Researcher: The target is Ribonuclease M5: MIKEVIVVEGKNDIAAVRRAVDAECLATGGFGLSPYTLEQIKHAYEKRGIIILTDPDSAGERIRRYLSKRFPDAKHAFIPKEDASDEREVGIEVASAPVIRSALETLRSEELQIEPRFIWADMTRAGLHGGADSAARRAKLGRILGVGYANAKTFFRRLNTYGVTREEFNAAQEKL

The starting design is a 64-residue minibinder: MEITLEMIKDFLKIFDLSEEQKELYLELFEEYEEKNGNPEYDEDEIEDFLDDFTIIFFDKLIAQ

The predicted pose of the binder on its target:
């Protein structure tokens, strides 16, 4: 059983997560973060810790950014967008149980930044921005590294925020 | 650019707040502006400010 409470966006996400793992979940709800929901999340954070698992879209990233700033010791699970999408929908509710389990096995934490491990030139050399297939390359690399899909700027920030090592990056890059 | 009411309303879309709570948020932001000004920010600075301001706002609501 996972110790931490898993914070997701909706009730269907809870159902998807519970099909994958034995865990307690909290949903932020269809209308967003309320004072009541934030109090529930704060209590879970203080007693058990939380894992933030939001949809791989712009709203989910905003929710993740806010919660991470408020709860800096939160752990983060990232599902690649292609694994949480069907023809018309993006969301954790459409992800398979094995995909969700894999994301929860590769948890990330925000680390104190003493100095960045990566510079923008690393993104350029790896073809992660500016090219026709750069988004596809970021998606594949993000899946391997457990940081999910993001635009180039956000992907670069995640490399420096979530404890990706040089060794991990180089090994993952060889698989592209 | 200066932080506008439209930016604040868009930022608050990820939160489930009553109209009274939104009005209180805006009142607190206006009080902040009167005391500290509304300097020009880039996009990342706006997001950082609104995140911090919103944390303070919710702390006040929850601490009742």
């Amino acid at each position: 059983m996972i110790k931490e409470v898993i914070v997701v966006e909706g009730k269907n996400d809870i159902a998807a997560v519970r099909r994958a793992v034995d865990a307690e979940c909290l949903a932020t709800g269809g209308f967003g973060l309320s004072p009541y929901t934030l109090e529930q999340i704060k209590h879970a954070y203080e007693k058990r810790g939380i894992i933030i698992l939001t949809d791989p879209d712009s709203a989910g990233e905003r929710i993740r950014r806010y919660l991470s700033k408020r709860f800096p010791d939160a752990k983060h699970a990232f599902i690649p967008k292609e694994d949480a999408s069907d023809e018309r929908e993006v969301g954790i509710e459409v992800a398979s149980a094995p995909v969700i389990r894999s994301a929860l096995e590769t948890l990330r934490s925000e680390e104190l930044q003493i100095e960045p491990r990566f510079i923008w030139a690393d993104m350029t050399r790896a073809g992660l921005h500016g090219g026709a297939d750069s988004a596809a390359r970021r998606a594949k690399l993000g899946r391997i590294l457990g940081v999910g899909y993001a635009n180039a700027k956000t992907f670069f920030r995640r490399l420096n925020t979530y404890g990706v090592t040089r060794e991990e990056f180089n090994a993952a890059q060889e698989k592209l | 650019m200066e932080i506008t009411l439209e930016m604040i309303k868009d930022f608050l879309k990820i939160f489930d707040l009553s109209e009274e709570q939104k009005e209180l948020y805006l009142e607190l932001f206006e009080e902040y502006e009167e005391k500290n000004g509304n300097p020009e920010y880039d996009e990342d600075e706006i997001e950082d400010f609104l995140d911090d301001f919103t944390i303070i706002f919710f702390d006040k609501l929850i601490a009742q």

Where do they meet?

Modeller: Binder I14, F15 and D16, where helix 1 runs into a loop, lie against the target's F31 to S34 loop and its helical residues R62, I63 and Y66. The binder's helix 3 sets acidic side chains against target R65, K69 and R70, and nonpolar ones against target P35, L38 and Y66. Every structure and binding outcome here is a computed prediction, not a measurement.

Researcher: How does the first change to the binder, D59S, alter the interaction?

Modeller: The predicted interaction is diminished. D59, on helix 3, forms a salt bridge with target R70, which a neutral serine cannot do. That may be the cost, but the variant has no reliable placement to inspect. The starting sequence remains the working design.

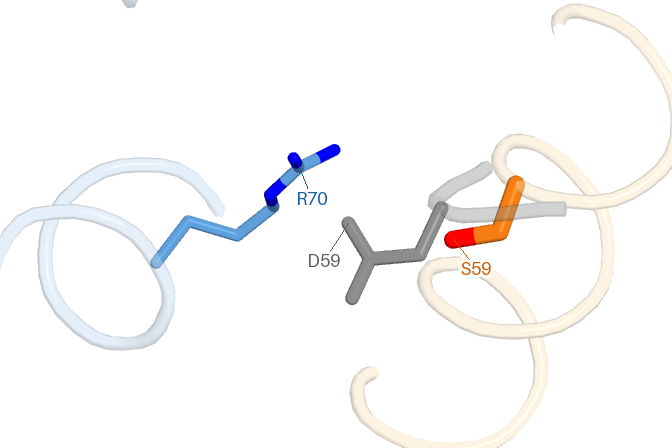
D59S beside target R70, with the old side chain gray, the new one orange and the target's residues blue. Each close-up shows one of several predicted models, with close polar atoms joined by dashes; only those that persist from model to model count as bonds in the text.

Researcher: Could F11Y/E47L boost affinity?

Modeller: Yes, it likely boosts binding greatly, and this becomes the working design. Position 11, on helix 1, keeps its backbone hydrogen bond to target R62. On helix 3, position 47 trades a salt bridge with target R65 for packing against it. Leucine may suit the arginine's hydrocarbon stem, but neither change can take the credit alone.

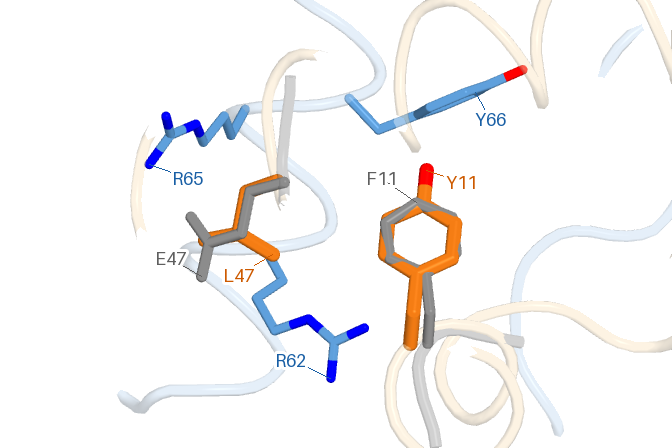
F11Y/E47L with target R62, R65 and Y66.

Researcher: Is D48N/F58Y, both on helix 3, an upgrade?

Modeller: No, a predicted downgrade. N48 keeps the backbone hydrogen bond to target K69 but loses the salt bridge. Y58 still packs against target P35 and L38, adding contact with S34 and a hydrogen bond to the L33 backbone. The lost charge may outweigh those gains, or the tyrosine may itself fit poorly.

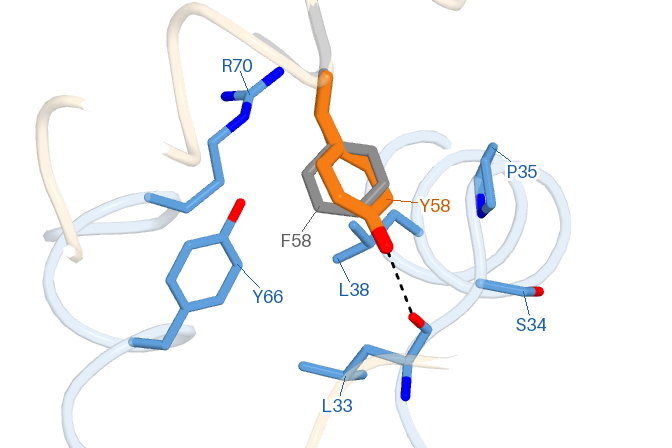
F58Y among target L33, S34, P35 and L38.

Researcher: Does F15Y leave binding intact?

Modeller: No, it impairs predicted binding. Either ring at this loop position rests against target L33 and Y66, but binder L47 loses contact with target R65, and binder D51 with target Y66. Perhaps making room for the hydroxyl nudges helix 3 out of place.

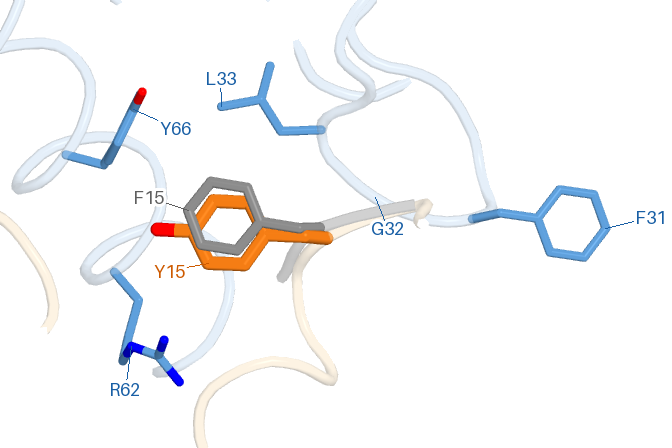
F15Y near target L33, R62 and Y66.

Researcher: What does I14V/L47K do to the interaction?

Modeller: It is greatly diminished in the model. V14 keeps the main-chain hydrogen bond with target L33 and the contact with R62, but touches target A59 instead of I63. K47 still lies against target R65, bringing like charges together, and binder D51 loses target Y66. Either the shorter side chain or the added charge could be responsible.

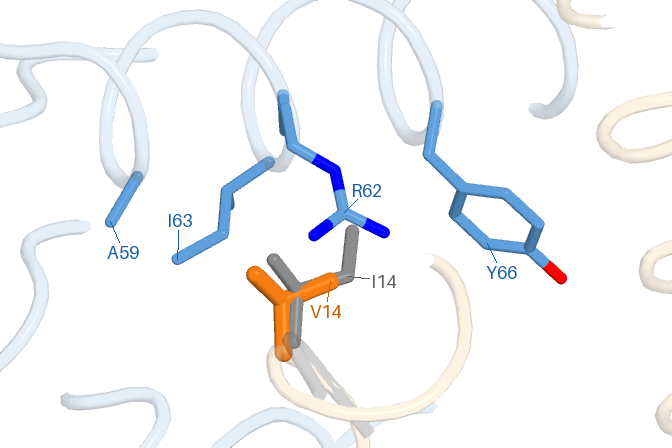
I14V with target A59, R62, I63 and Y66.

Researcher: Could D16G strengthen binding?

Modeller: No, binding likely stays level, so D16 stays. Glycine gives up packing against target F31, G32 and S34, but keeps the main-chain hydrogen bond with L33 and adds another with F31. This part of the binder's loop seems to work mainly through its backbone.

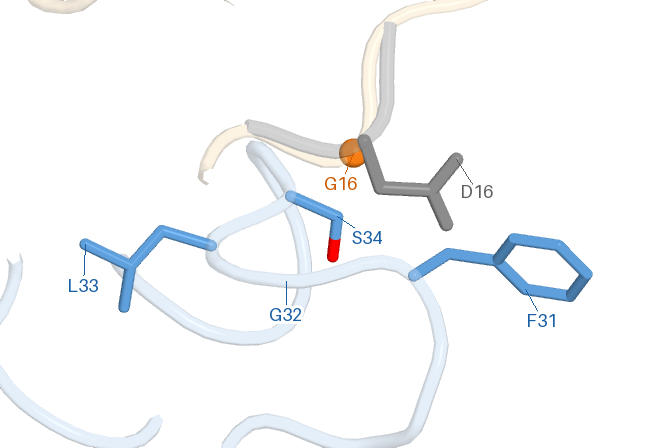
D16G beside target F31, G32, L33 and S34.

Researcher: Is I62M an upgrade?

Modeller: No, more of a sidegrade in the prediction, and it is not kept. Binder I62, late in helix 3, touches target E39. Methionine reaches target P35 as well, while binder L47 loses target R65. The gain and loss may cancel.

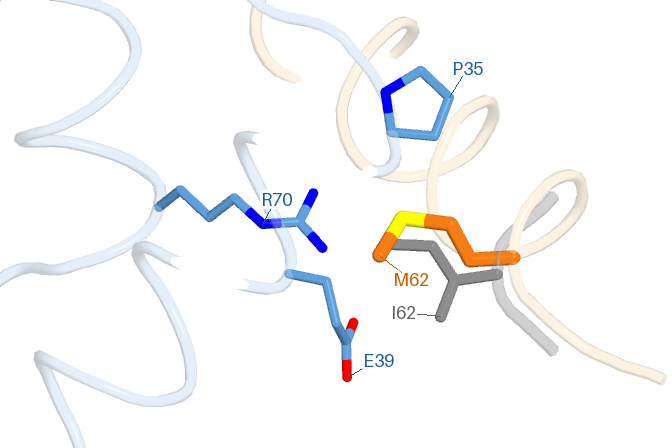
I62M with target P35, E39 and R70.

Researcher: Does binding survive Y11E?

Modeller: No, predicted binding is severely impaired. Y11 has a backbone hydrogen bond to target R62, whereas the glutamate variant cannot be placed with confidence. The contacts do not explain why, but a nearby arginine is evidently no guarantee that an acid fits.

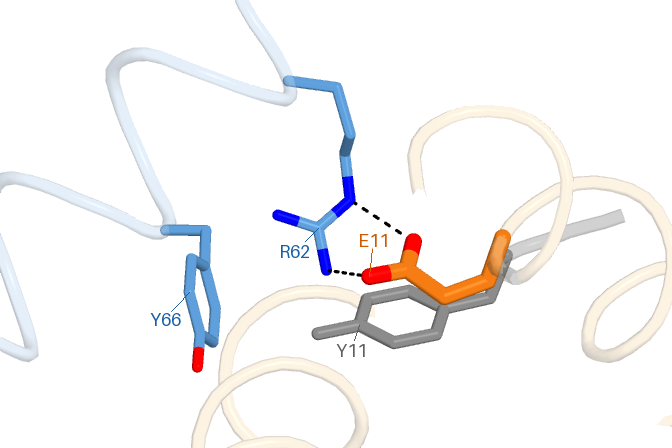
Y11E near target R62 and Y66.

Researcher: How does D48W affect the interaction?

Modeller: The computed interaction is diminished. Tryptophan preserves the backbone hydrogen bond to target K69 but forfeits the salt bridge, as asparagine does. Here the change comes alone, which strengthens the case for an acid at 48, although the ring's bulk could also matter.

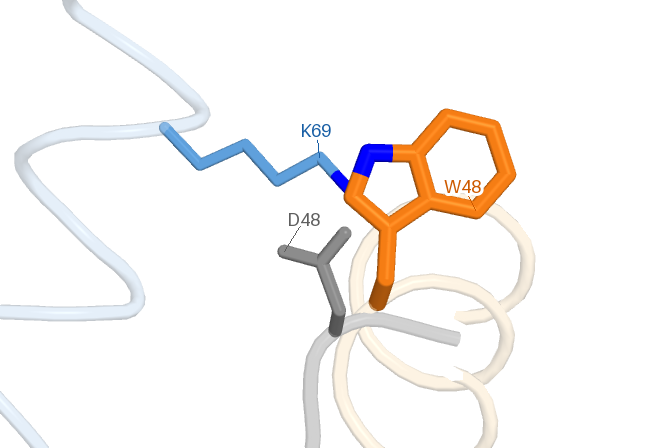
D48W beside target K69.

Researcher: Could Y11Q/I62N raise affinity?

Modeller: No, binding likely stays level, and neither change is kept. Q11 retains the backbone hydrogen bond to target R62. Binder N62 leaves target E39 and only grazes P35, while binder D44 loses a salt bridge with target K153. Unless the changes offset each other, position 11 can do without a ring and position 62 without a nonpolar side chain.

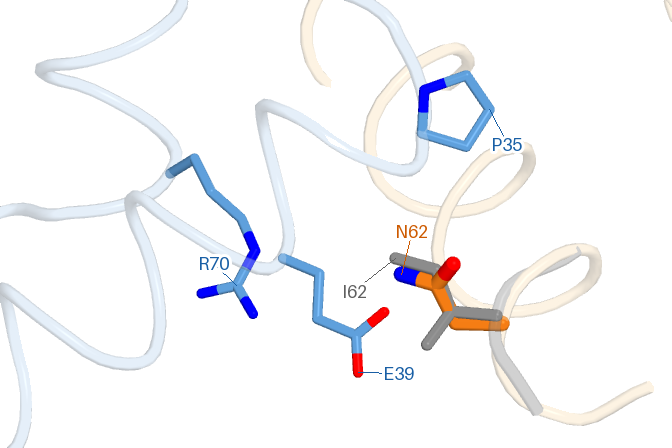
I62N with target P35, E39 and R70.

Researcher: Is D16K an upgrade?

Modeller: No, a predicted sidegrade, so D16 stays again. Lysine loses contact with target G32 but keeps F31, S34 and the main-chain hydrogen bond with L33. Tolerance of a reversed charge supports the idea that the backbone matters most here.

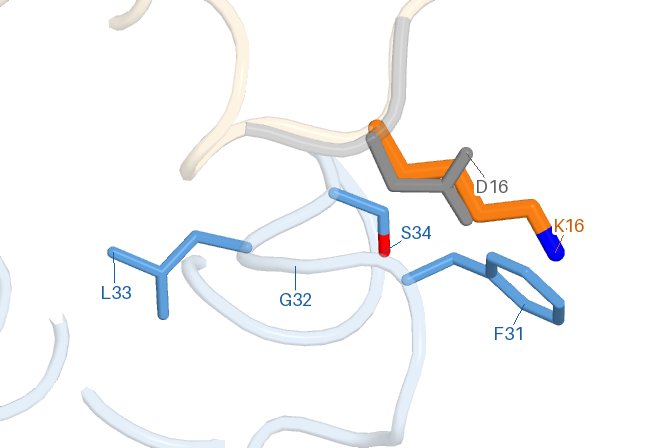
D16K beside target F31, G32, L33 and S34.

Researcher: Does D44E leave binding intact?

Modeller: Yes, and it improves predicted binding, so E44 joins the working design. On helix 3, D44 forms salt bridges with target K153 and R157, whereas E44 pairs with target R65. The charge is the same, so the extra methylene probably lets the acid reach a better-placed partner.

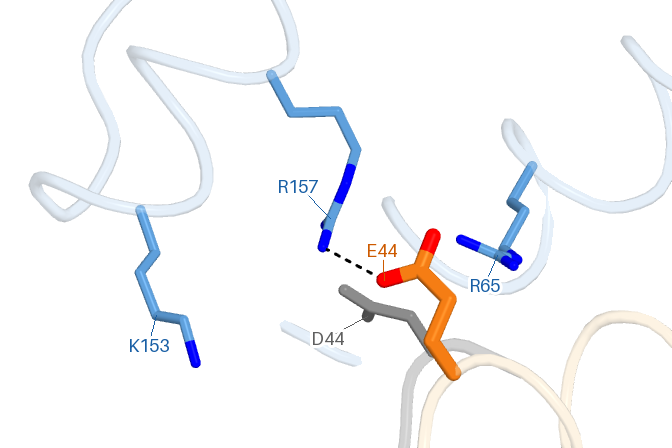
D44E with target R65, K153 and R157.

Researcher: How does I14T alter the interaction?

Modeller: It is sharply diminished in the prediction. Threonine keeps the main-chain hydrogen bond with target L33 and still touches target R62 and I63, though binder Y11 stops packing against that arginine. So similar a set of contacts hardly explains the drop. A smaller side chain bearing a hydroxyl may be a poor match for this nonpolar patch.

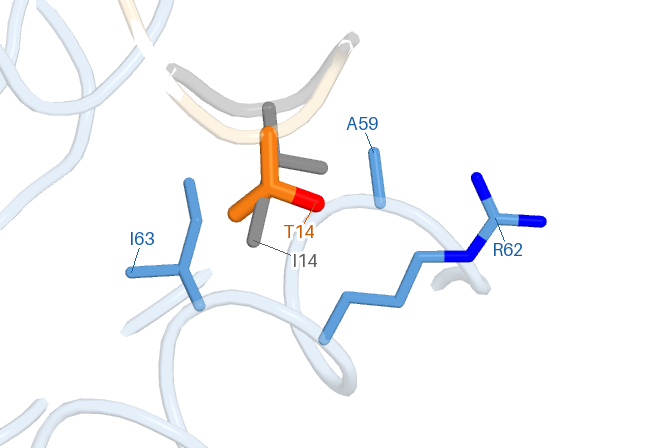
I14T against target A59, R62 and I63.

Researcher: Could I14Q boost binding?

Modeller: No, it likely reduces binding greatly. Glutamine holds the main-chain bond with target L33 but loses the packing against target R62 and I63. Binder Y11 also loses its packing on target R62, and binder E44 and D48 their salt bridges with target R65. Length apparently cannot replace a nonpolar fit, and the disturbance reaches helix 3.

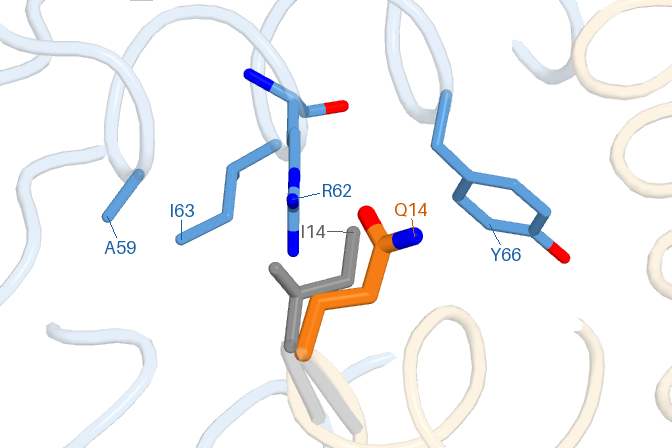
I14Q with target A59, R62, I63 and Y66.

Researcher: Is F58M an upgrade?

Modeller: Yes, a predicted upgrade, and M58 enters the working design. Methionine keeps the ring's contacts with target P35 and L38 and adds S34, while binder I62 gains target P35 and L38. A slimmer, flexible side chain may let the end of helix 3 settle more closely.

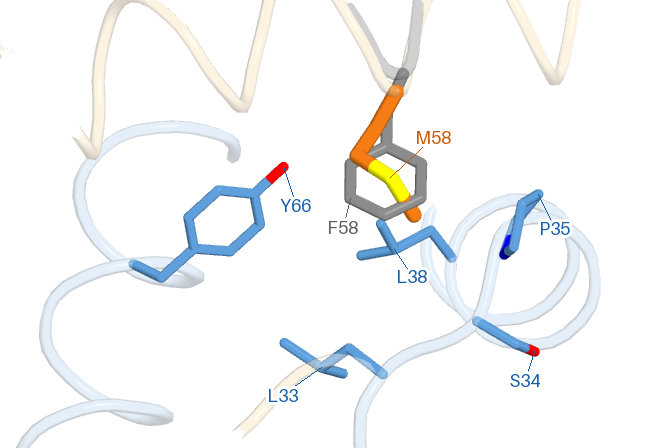
F58M among target S34, P35 and L38.

Researcher: Does F15L preserve binding?

Modeller: No, it badly impairs modelled binding. F15 packs against target L33 and Y66, whereas leucine only brushes target F31, G32 and L33. Binder D16 also loses target G32. Being nonpolar seems insufficient here, since spanning the target's loop and helix probably takes the ring's reach and flat face.

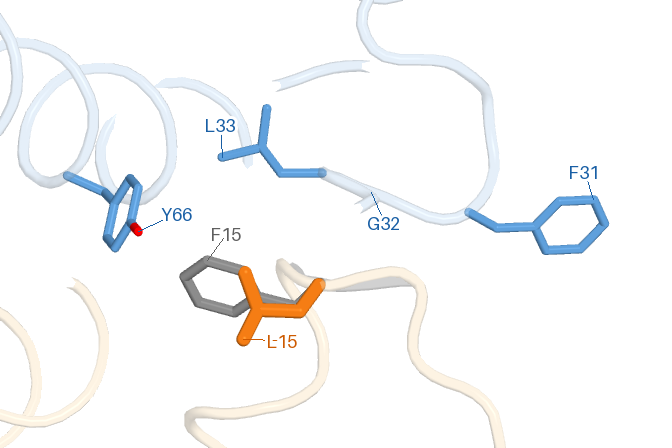
F15L with target F31, G32, L33 and Y66.

Researcher: What does L47E/D48M do to the interaction?

Modeller: The predicted interaction is diminished. L47 scarcely meets target R65, while E47 packs against it and forms a salt bridge, and binder D16 gains a main-chain hydrogen bond with target F31. However, M48 loses the salt bridges with target R65 and K69, keeping only the backbone bond to K69, and binder E44 loses its bridge to target R65. An acid at 47 apparently does not replace the one at 48.

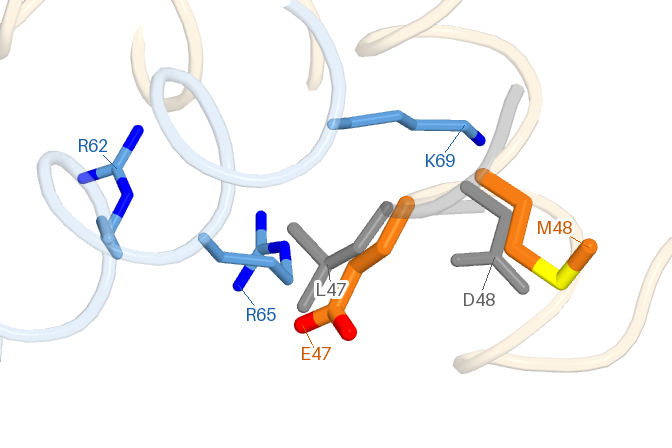
L47E/D48M with target R62, R65 and K69.

Researcher: Could I14G increase affinity?

Modeller: No, it likely reduces binding steeply. The main-chain hydrogen bond with target L33 survives, but no side chain remains to cover target R62 and I63. Binder Y11 loses its hydrogen bond to target R62, binder D16 its contact with target G32, and binder E44 its bridge to target R65. Unlike position 16, this one seems to need its side chain.

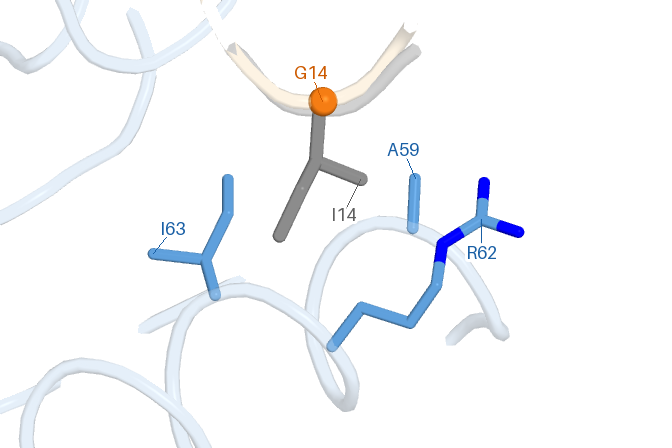
I14G beside target A59, R62 and I63.

Researcher: Is F15E/I62H an upgrade?

Modeller: No, a large predicted downgrade, with no dependable bound arrangement. In the working design, F15 rests on target L33 and Y66, and binder I62 on target P35, L38 and E39. Earlier steps make the charge replacing the ring the likelier cause, but this step does not separate the changes.

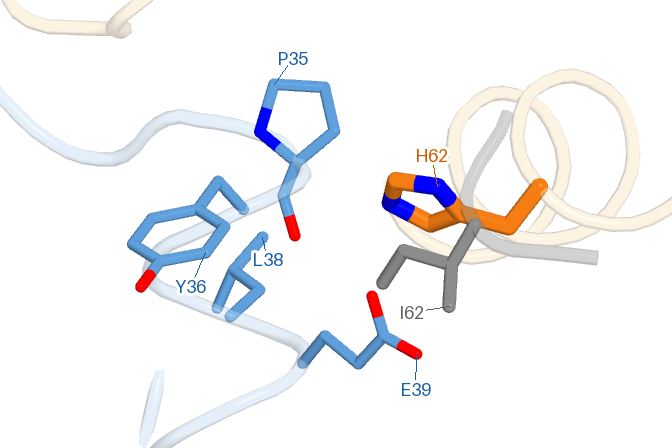
I62H near target P35, Y36, L38 and E39, with the variant laid onto the earlier design's pose.

Researcher: Which design comes out best overall?

Modeller: The one carrying F11Y/D44E/E47L/F58M, which is predicted to bind far better than the start and has a confidently modelled interface. Its sequence is: MEITLEMIKDYLKIFDLSEEQKELYLELFEEYEEKNGNPEYDEEEILDFLDDFTIIFMDKLIAQ

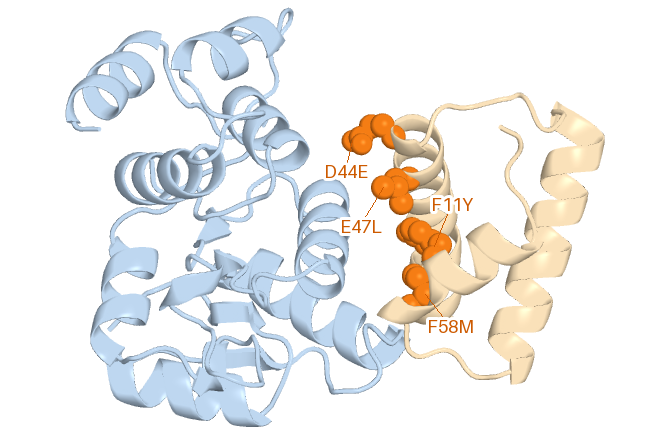
The final complex, with the target pale blue, the binder pale orange and the side chains changed by F11Y/D44E/E47L/F58M as orange spheres.

Researcher: What does this target want from a binder?

Modeller: The predictions favor a closely fitted nonpolar anchor: isoleucine at binder position 14 against target R62 and I63, and phenylalanine at 15 against target L33 and Y66. Beside it, the backbones of binder residues 14 and 16 hydrogen-bond to target L33, and the side chain at 16 can vary.

Along helix 3, they favor acids facing the target's basic residues: glutamate at 44 for R65, aspartate at 48 for R65 and K69, and aspartate at 59 for R70. Binder D51, D52, T54 and I55 also line this face, though no step varies them. At 58, flexible methionine is preferred to phenylalanine against target S34, P35 and L38, while binder position 62 appears more forgiving. Binder Y11 and L47 are favored as a pair, with their separate shares unresolved.

The predictions argue against smaller or polar residues at 14, leucine or even tyrosine at 15, glutamate at 11, and giving up the negative charge at 48 or 59.